Engineer: The surface this nanobody covers is mostly helical, with a short stretch of loop, and mixes hydrophobic and charged side chains. It belongs to a DUF1493 family protein from Flavobacterium.

Target: MPLSLGLRDEENERINNQLKKLISLVFVPDGWSDTTADEDLSQIGLSLGKLKGITPDELNNHLKDTGLDWANIELFADFMAELSQKQEFENLKPKAVSLYSFIQMGSKMFSFDITSKIARLKQ

Starting nanobody: EVQLLESGGGEVQPGGSLRLSCAASGFTLSNDLMSWYRQAPGKQREWVSYIIYAGIIGYAESVKGRFTISRDNAKNTLYLQMSSLRAEDTAVYYCAKRALFSAGGTSESAYDVWGQGTLVTVKP

Predicted complex (target, then binder):
Amino acid sequence: MPLSLGLRDEENERINNQLKKLISLVFVPDGWSDTTADEDLSQIGLSLGKLKGITPDELNNHLKDTGLDWANIELFADFMAELSQKQEFENLKPKAVSLYSFIQMGSKMFSFDITSKIARLKQ
Amino acid sequence: EVQLLESGGGEVQPGGSLRLSCAASGFTLSNDLMSWYRQAPGKQREWVSYIIYAGIIGYAESVKGRFTISRDNAKNTLYLQMSSLRAEDTAVYYCAKRALFSAGGTSESAYDVWGQGTLVTVKP
């Protein structure tokens, strides 16, 4: 059944709240736990193990298929970019760059904020 | 040249309210992760709250429901609205800036710019 605009907005807010919970694990001191991260990632069909093995294209498609809008995909890219600063997760860095590029091409909007994030991530 | 300057501290009775301000200069505050920390005499500095560019906000458990972090991008200023203040909230309050994607993860050491602090005293 097609979703009404109000139901779509409700779903976007639900996913947004899940992503805010996930990204807070990276920012809150002593908040990181692999178990908690896997629990939160499972809400969008992912896990830390899947993130390490997934290709950038597979990830991009998964997030769109799961129903993330462009703003939520950016939040997820931010989570991956922050996580990639840890040595054990450094292979996520090119995937985060790919997500940022995917957003700009897919939304057909040039964003100075996203361009700055890509530049910052690459040093 | 990058600076943070806290203000708004003072003495207050238990149950009272204060609003702290943190004026930023030399950078655009909305593009970074901003936090409030506090340090009571003789104690280690502790995290209080953060806000990042997407409006994602977090609070330490000890202040949830009593403190509200916000920012005014036009004034390049970070705020901490404190209410229902208790004696244990007595501390020097600092605002701090963390660059996105910095090495050091979520630890206090990842913050590269700190203000000099503003004292909040909640009377016994």

Numbering runs sequentially along each chain, without an antibody scheme. How is each mutant judged?

Analyst: Against the template, the best design so far. Structures and outcomes alike come from computation, not from an assay.

Engineer: Would Leu100Pro with Phe101Pro, in CDR3, make the binder better?

Analyst: Probably not; it looks far worse. Binder Leu100 only grazes the target, but Phe101 lies against target Ala81, Glu82, Gln85, Lys117, Arg120 and Leu121, with a backbone hydrogen bond to Glu82. The mutant has no reliable placement. Losing the ring or constraining the backbone could be responsible.

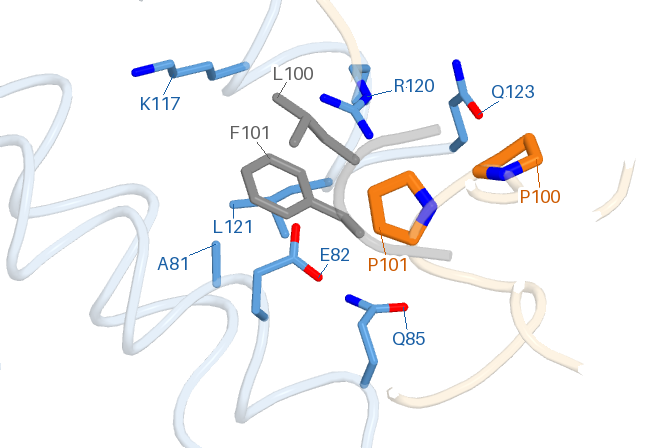
Leu100Pro and Phe101Pro near target Glu82, Lys117 and Arg120, with old side chains gray, new ones orange and target residues blue. The close-ups each come from a single predicted structure, whose polar contacts are dashed; some don't hold up in repeat predictions, and the text doesn't count them.

Engineer: Do Ile56Glu and Arg98Gln make it stickier?

Analyst: No, it is predicted to be far less sticky. In CDR2, Ile56 touches target Lys20, Ile23 and Leu75; in CDR3, Arg98 meets target Phe27 and forms a salt bridge with Glu82. The mutant cannot be placed confidently, and losing either the hydrophobic contact or the charge pair might explain that.

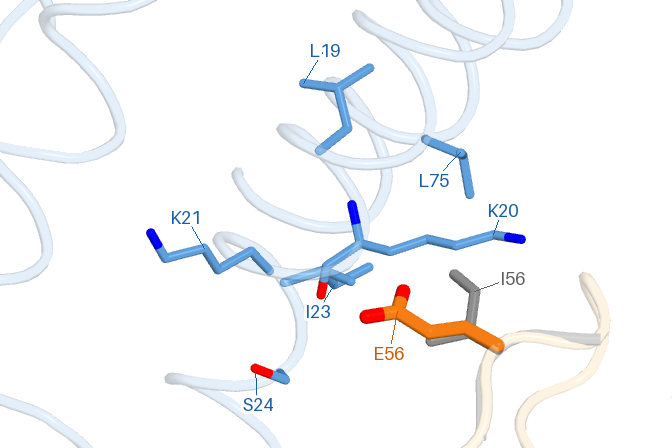
Ile56Glu, overlaid on the template's pose, near target Lys20, Ile23 and Leu75.

Engineer: Could Phe101Asp alone give a tighter hold?

Analyst: No, the modelled hold is far looser, with no convincing binding position. A small, charged carboxylate probably cannot replace a ring nestled between target helices, especially beside the target's acidic Glu82.

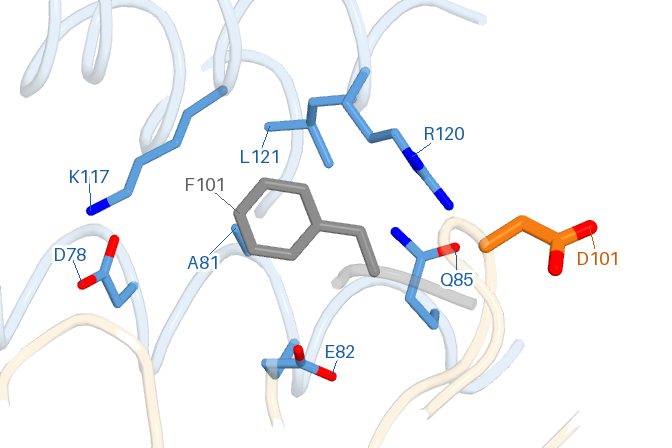
Phe101Asp, overlaid on the template's pose, near target Ala81, Glu82 and Leu121.

Engineer: Would Leu100Lys improve the binder?

Analyst: Probably not; it looks much worse. The leucine merely brushes target Glu82, Lys117 and Arg120, yet the mutant's placement becomes uncertain. Such light contact hardly explains the drop, though the two basic neighbours may repel lysine.

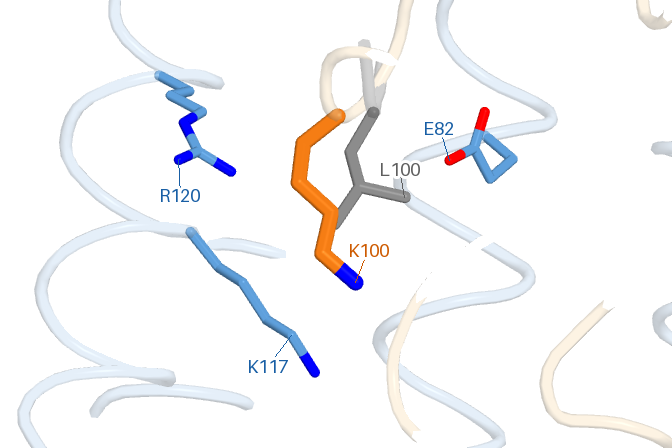
Leu100Lys beside target Glu82, Lys117 and Arg120.

Engineer: Does Tyr53Lys, in CDR2, make it stickier?

Analyst: No, far less sticky in the prediction. The tyrosine rests against target Asp78 and Lys117 and hydrogen-bonds to both, while the mutant finds no dependable pose. Lysine could in principle pair with Asp78, but the missing ring and repulsion from Lys117 may outweigh that.

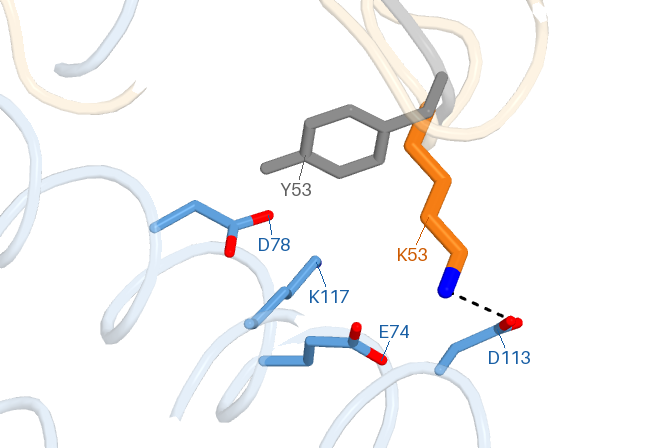
Tyr53Lys near target Asp78 and Lys117.

Engineer: Could Ala99Pro with Thr106Phe, both in CDR3, tighten the hold?

Analyst: Yes, a tighter hold is expected, and this becomes the template. Binder Thr106 skims target Phe27 and Pro29, whereas phenylalanine reaches Val26, Trp32 and Lys86. Position 99 has no lasting contact either way, though proline may stiffen the loop. Either change could account for the gain.

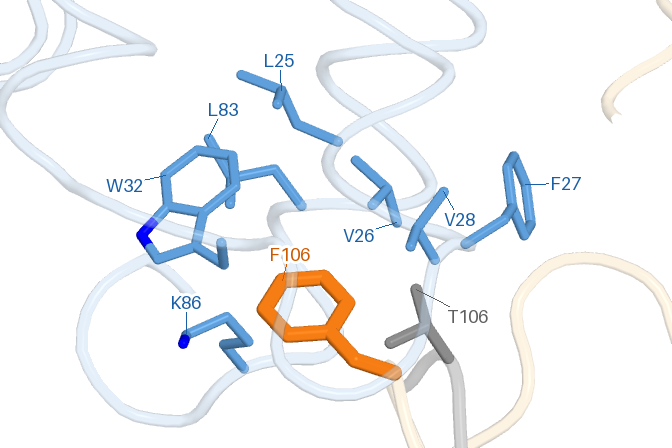
Thr106Phe near target Val26, Trp32 and Lys86.

Engineer: Would Asn31Ser, in CDR1, with Phe106Ser make it better?

Analyst: Probably, yes, and both carry forward. Binder position 31 keeps its backbone hydrogen bond to target Arg120, while Ser106 trades the phenylalanine's contacts for one with target Phe27. The contacts don't explain the gain, but a large side chain at 106 appears unnecessary.

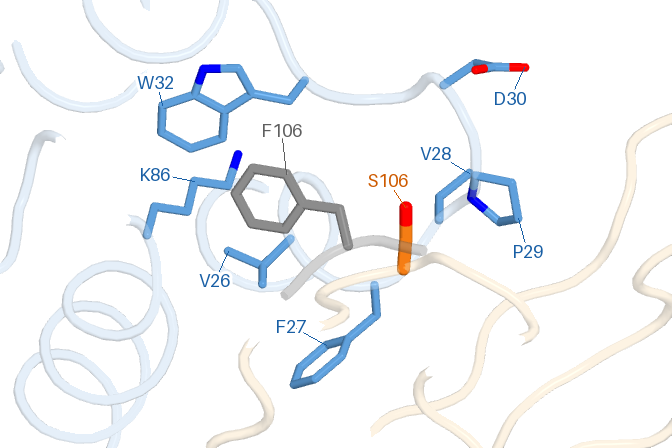
Phe106Ser near target Val26, Phe27 and Trp32.

Engineer: Does Ser106Val make it stickier?

Analyst: No, it is predicted to be about equally sticky, so serine stays. Valine touches target Pro29 as well as Phe27, and binder Tyr53 gains contact with target Ile23 and Phe27 and a hydrogen bond to Glu82. Binder Ser31 loses its bond to target Arg120, perhaps offsetting those additions.

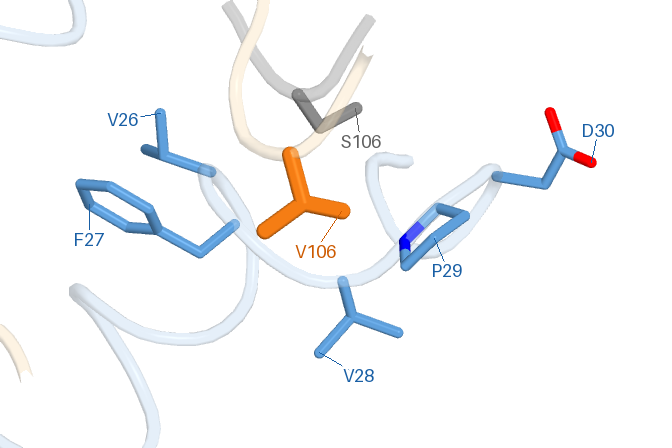
Ser106Val beside target Phe27 and Pro29.

Engineer: Could Ile52Phe, in CDR2, with Ser106Ile give a tighter hold?

Analyst: No, the computed hold is looser. Both positions still touch target Phe27; Phe52 also reaches target Ile23, and Ile106 hydrogen-bonds to Phe27, backbone to backbone. Despite further gains in CDR2, the binder's framework Trp47 leaves target Val28 and Pro29, and binder Ile56 leaves target Leu75. The added bulk may shift the whole fit.

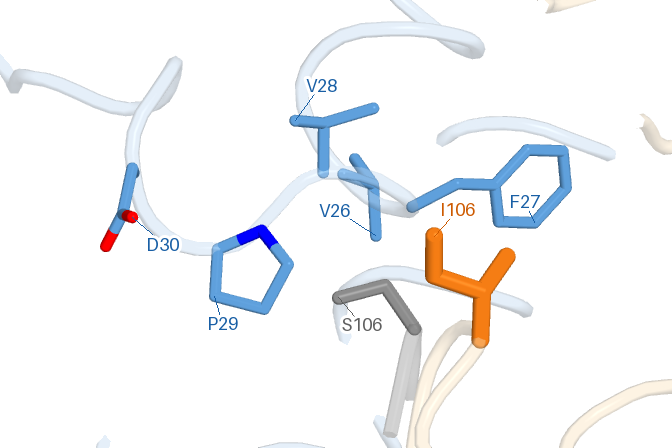
Ser106Ile beside target Val26, Phe27 and Pro29.

Engineer: Would Ser31Asp with Ile56Asp be an improvement?

Analyst: Probably not; it looks far worse, with no trustworthy pose. In the template, Ser31 bonds to target Arg120 and Ile56 contacts target Lys20 and Leu75. Both mutants with an acid at 56 fare badly, suggesting a hydrophobic preference, although neither isolates that change.

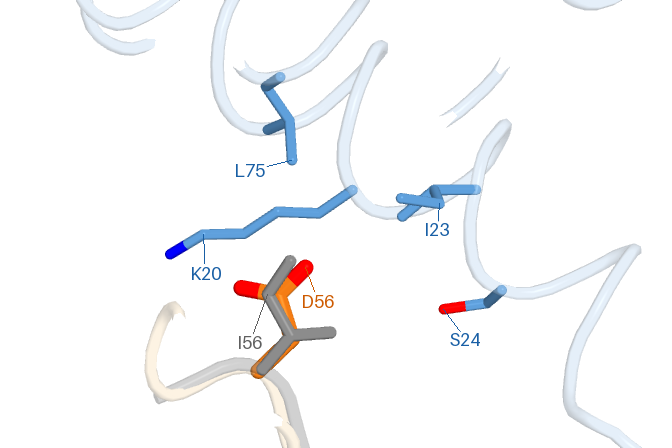
Ile56Asp, overlaid on the template's pose, near target Lys20, Ile23 and Leu75.

Engineer: Does Gly55Asp, in CDR2, make it stickier?

Analyst: Yes, stickier by prediction, and it joins the template. Neither residue makes a persistent target contact, and binder Arg98 stops touching target Phe27, so contacts don't account for it. Longer-range attraction to target Lys20 is one possibility.

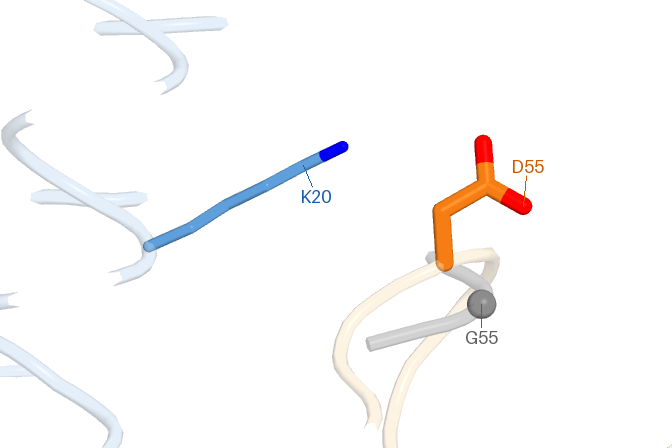
Gly55Asp near target Lys20.

Engineer: Could Tyr53Phe tighten the hold?

Analyst: Yes, the modelled hold is tighter, so this change is kept too. Both rings contact target Ile23, Phe27, Asp78 and Lys117. The template's tyrosine lacks the hydrogen bonds it has in the starting design, so removing its hydroxyl may spare the cost of burying an unpaired polar group.

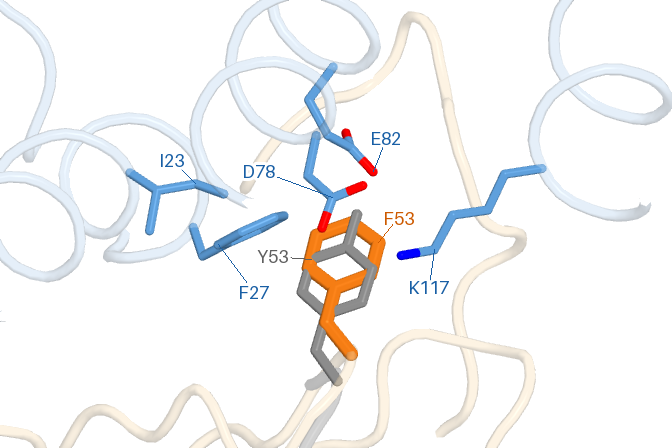
Tyr53Phe among target Ile23, Phe27, Asp78 and Lys117.

Engineer: Would Leu33Gly, in CDR1, with Ile56Val make it better?

Analyst: Probably not; it looks worse. Glycine gives up the leucine's contact with target Phe27, and valine keeps target Lys20 but swaps Leu75 for Ile23. Binder Tyr50 and Phe53 pick up contacts, yet Phe53 loses target Lys117 and Ser31 loses its hydrogen bond. Either smaller residue may leave the interface less well filled.

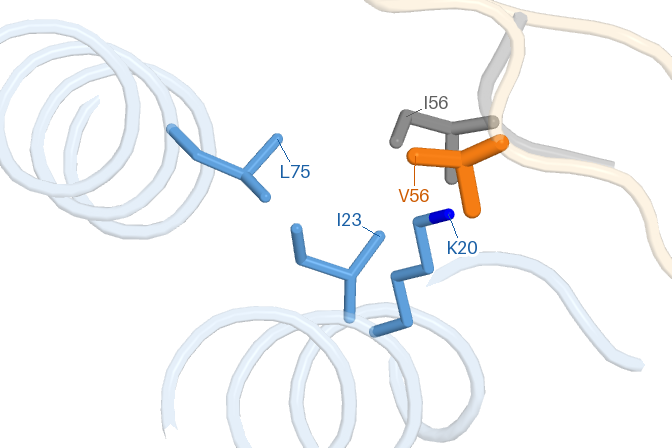
Ile56Val near target Lys20, Ile23 and Leu75.

Engineer: Do Phe53Arg and Ser106Tyr make it stickier?

Analyst: No, it is expected to be far less sticky. Arginine replaces the ring's packing with a positive charge close to target Lys117, and binder Leu100 loses target Arg120. Tyr106 spreads across target Val26, Phe27, Pro29 and Lys86, and binder Asp55 gains a salt bridge with target Lys20, without compensating. Repulsion would fit the Tyr53Lys result, though Ser106Tyr may contribute.

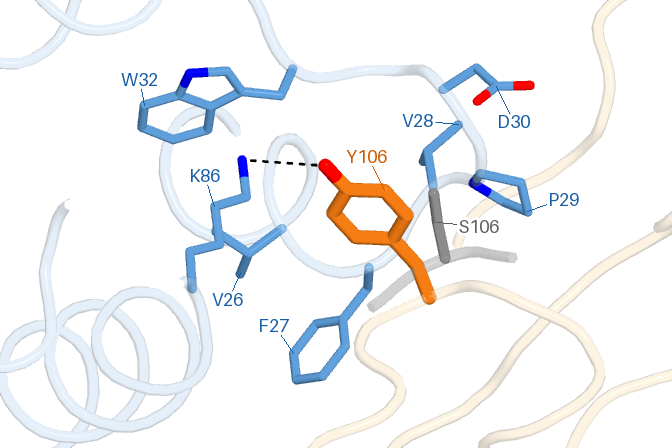
Ser106Tyr near target Val26, Phe27, Pro29 and Lys86.

Engineer: Could Asp32Met in CDR1 with Tyr50Trp in CDR2 give a tighter hold?

Analyst: No, the predicted hold is far looser. Methionine loses the aspartate's salt bridge with target Arg120, and binder Ser31 loses its bond there too. Tryptophan keeps target Phe27 and adds Val28, but binder Phe53 parts from target Ile23 and Phe27. Lost charge pairing, crowding or both could be responsible.

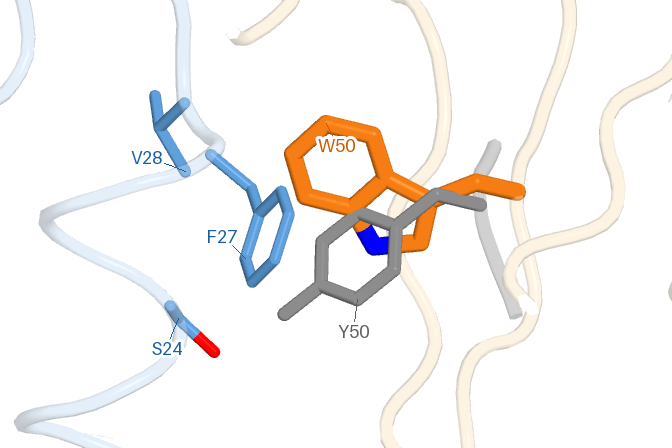
Tyr50Trp beside target Ser24, Phe27 and Val28.

Engineer: Which design ranks highest overall?

Analyst: The one carrying Asn31Ser, Tyr53Phe, Gly55Asp, Ala99Pro and Thr106Ser relative to the start. It ranks far above the starting design, with a confidently predicted interface.

Final nanobody: EVQLLESGGGEVQPGGSLRLSCAASGFTLSSDLMSWYRQAPGKQREWVSYIIFADIIGYAESVKGRFTISRDNAKNTLYLQMSSLRAEDTAVYYCAKRPLFSAGGSSESAYDVWGQGTLVTVKP

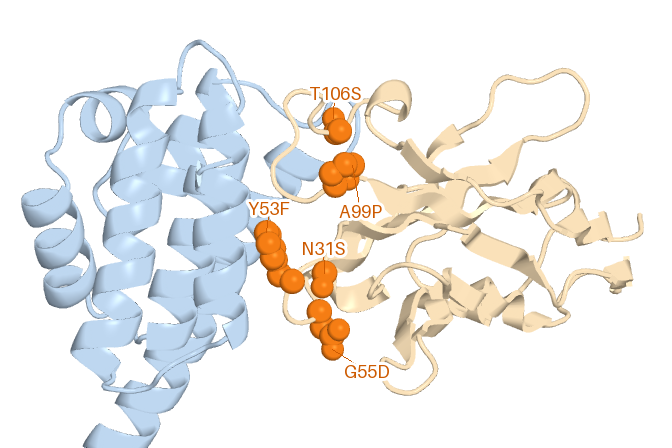
The final complex, with the target pale blue, the binder pale orange and side chains that differ from the start as orange spheres.

Engineer: What does this target want from a binder?

Analyst: The predictions favor hydrophobic and aromatic side chains around target Phe27, supplied by binder Leu33, Tyr50, Ile52 and Phe53. Alongside them, binder Trp47 covers target Val28 and Pro29, and binder Ile56 meets target Lys20 and Leu75. The binder's Phe101 ring sits between the helices bearing target Glu82 and Arg120, whose charges pair with binder Arg98 and Asp32, respectively.

They also favor phenylalanine over tyrosine at binder position 53 and aspartate over glycine at 55. Serine or valine suffices at 106, while Ser31 and Pro99 have support only in combination with other changes.

They argue against positive charge at 53 or 100 and aspartate at 101. Less certainly, because the changes come paired, they disfavor acids at 56, prolines at 100 and 101, bulkier residues at 50 or 52, and removing Asp32 or Leu33. Extra contacts alone do not promise tighter predicted binding, particularly when established ones are lost.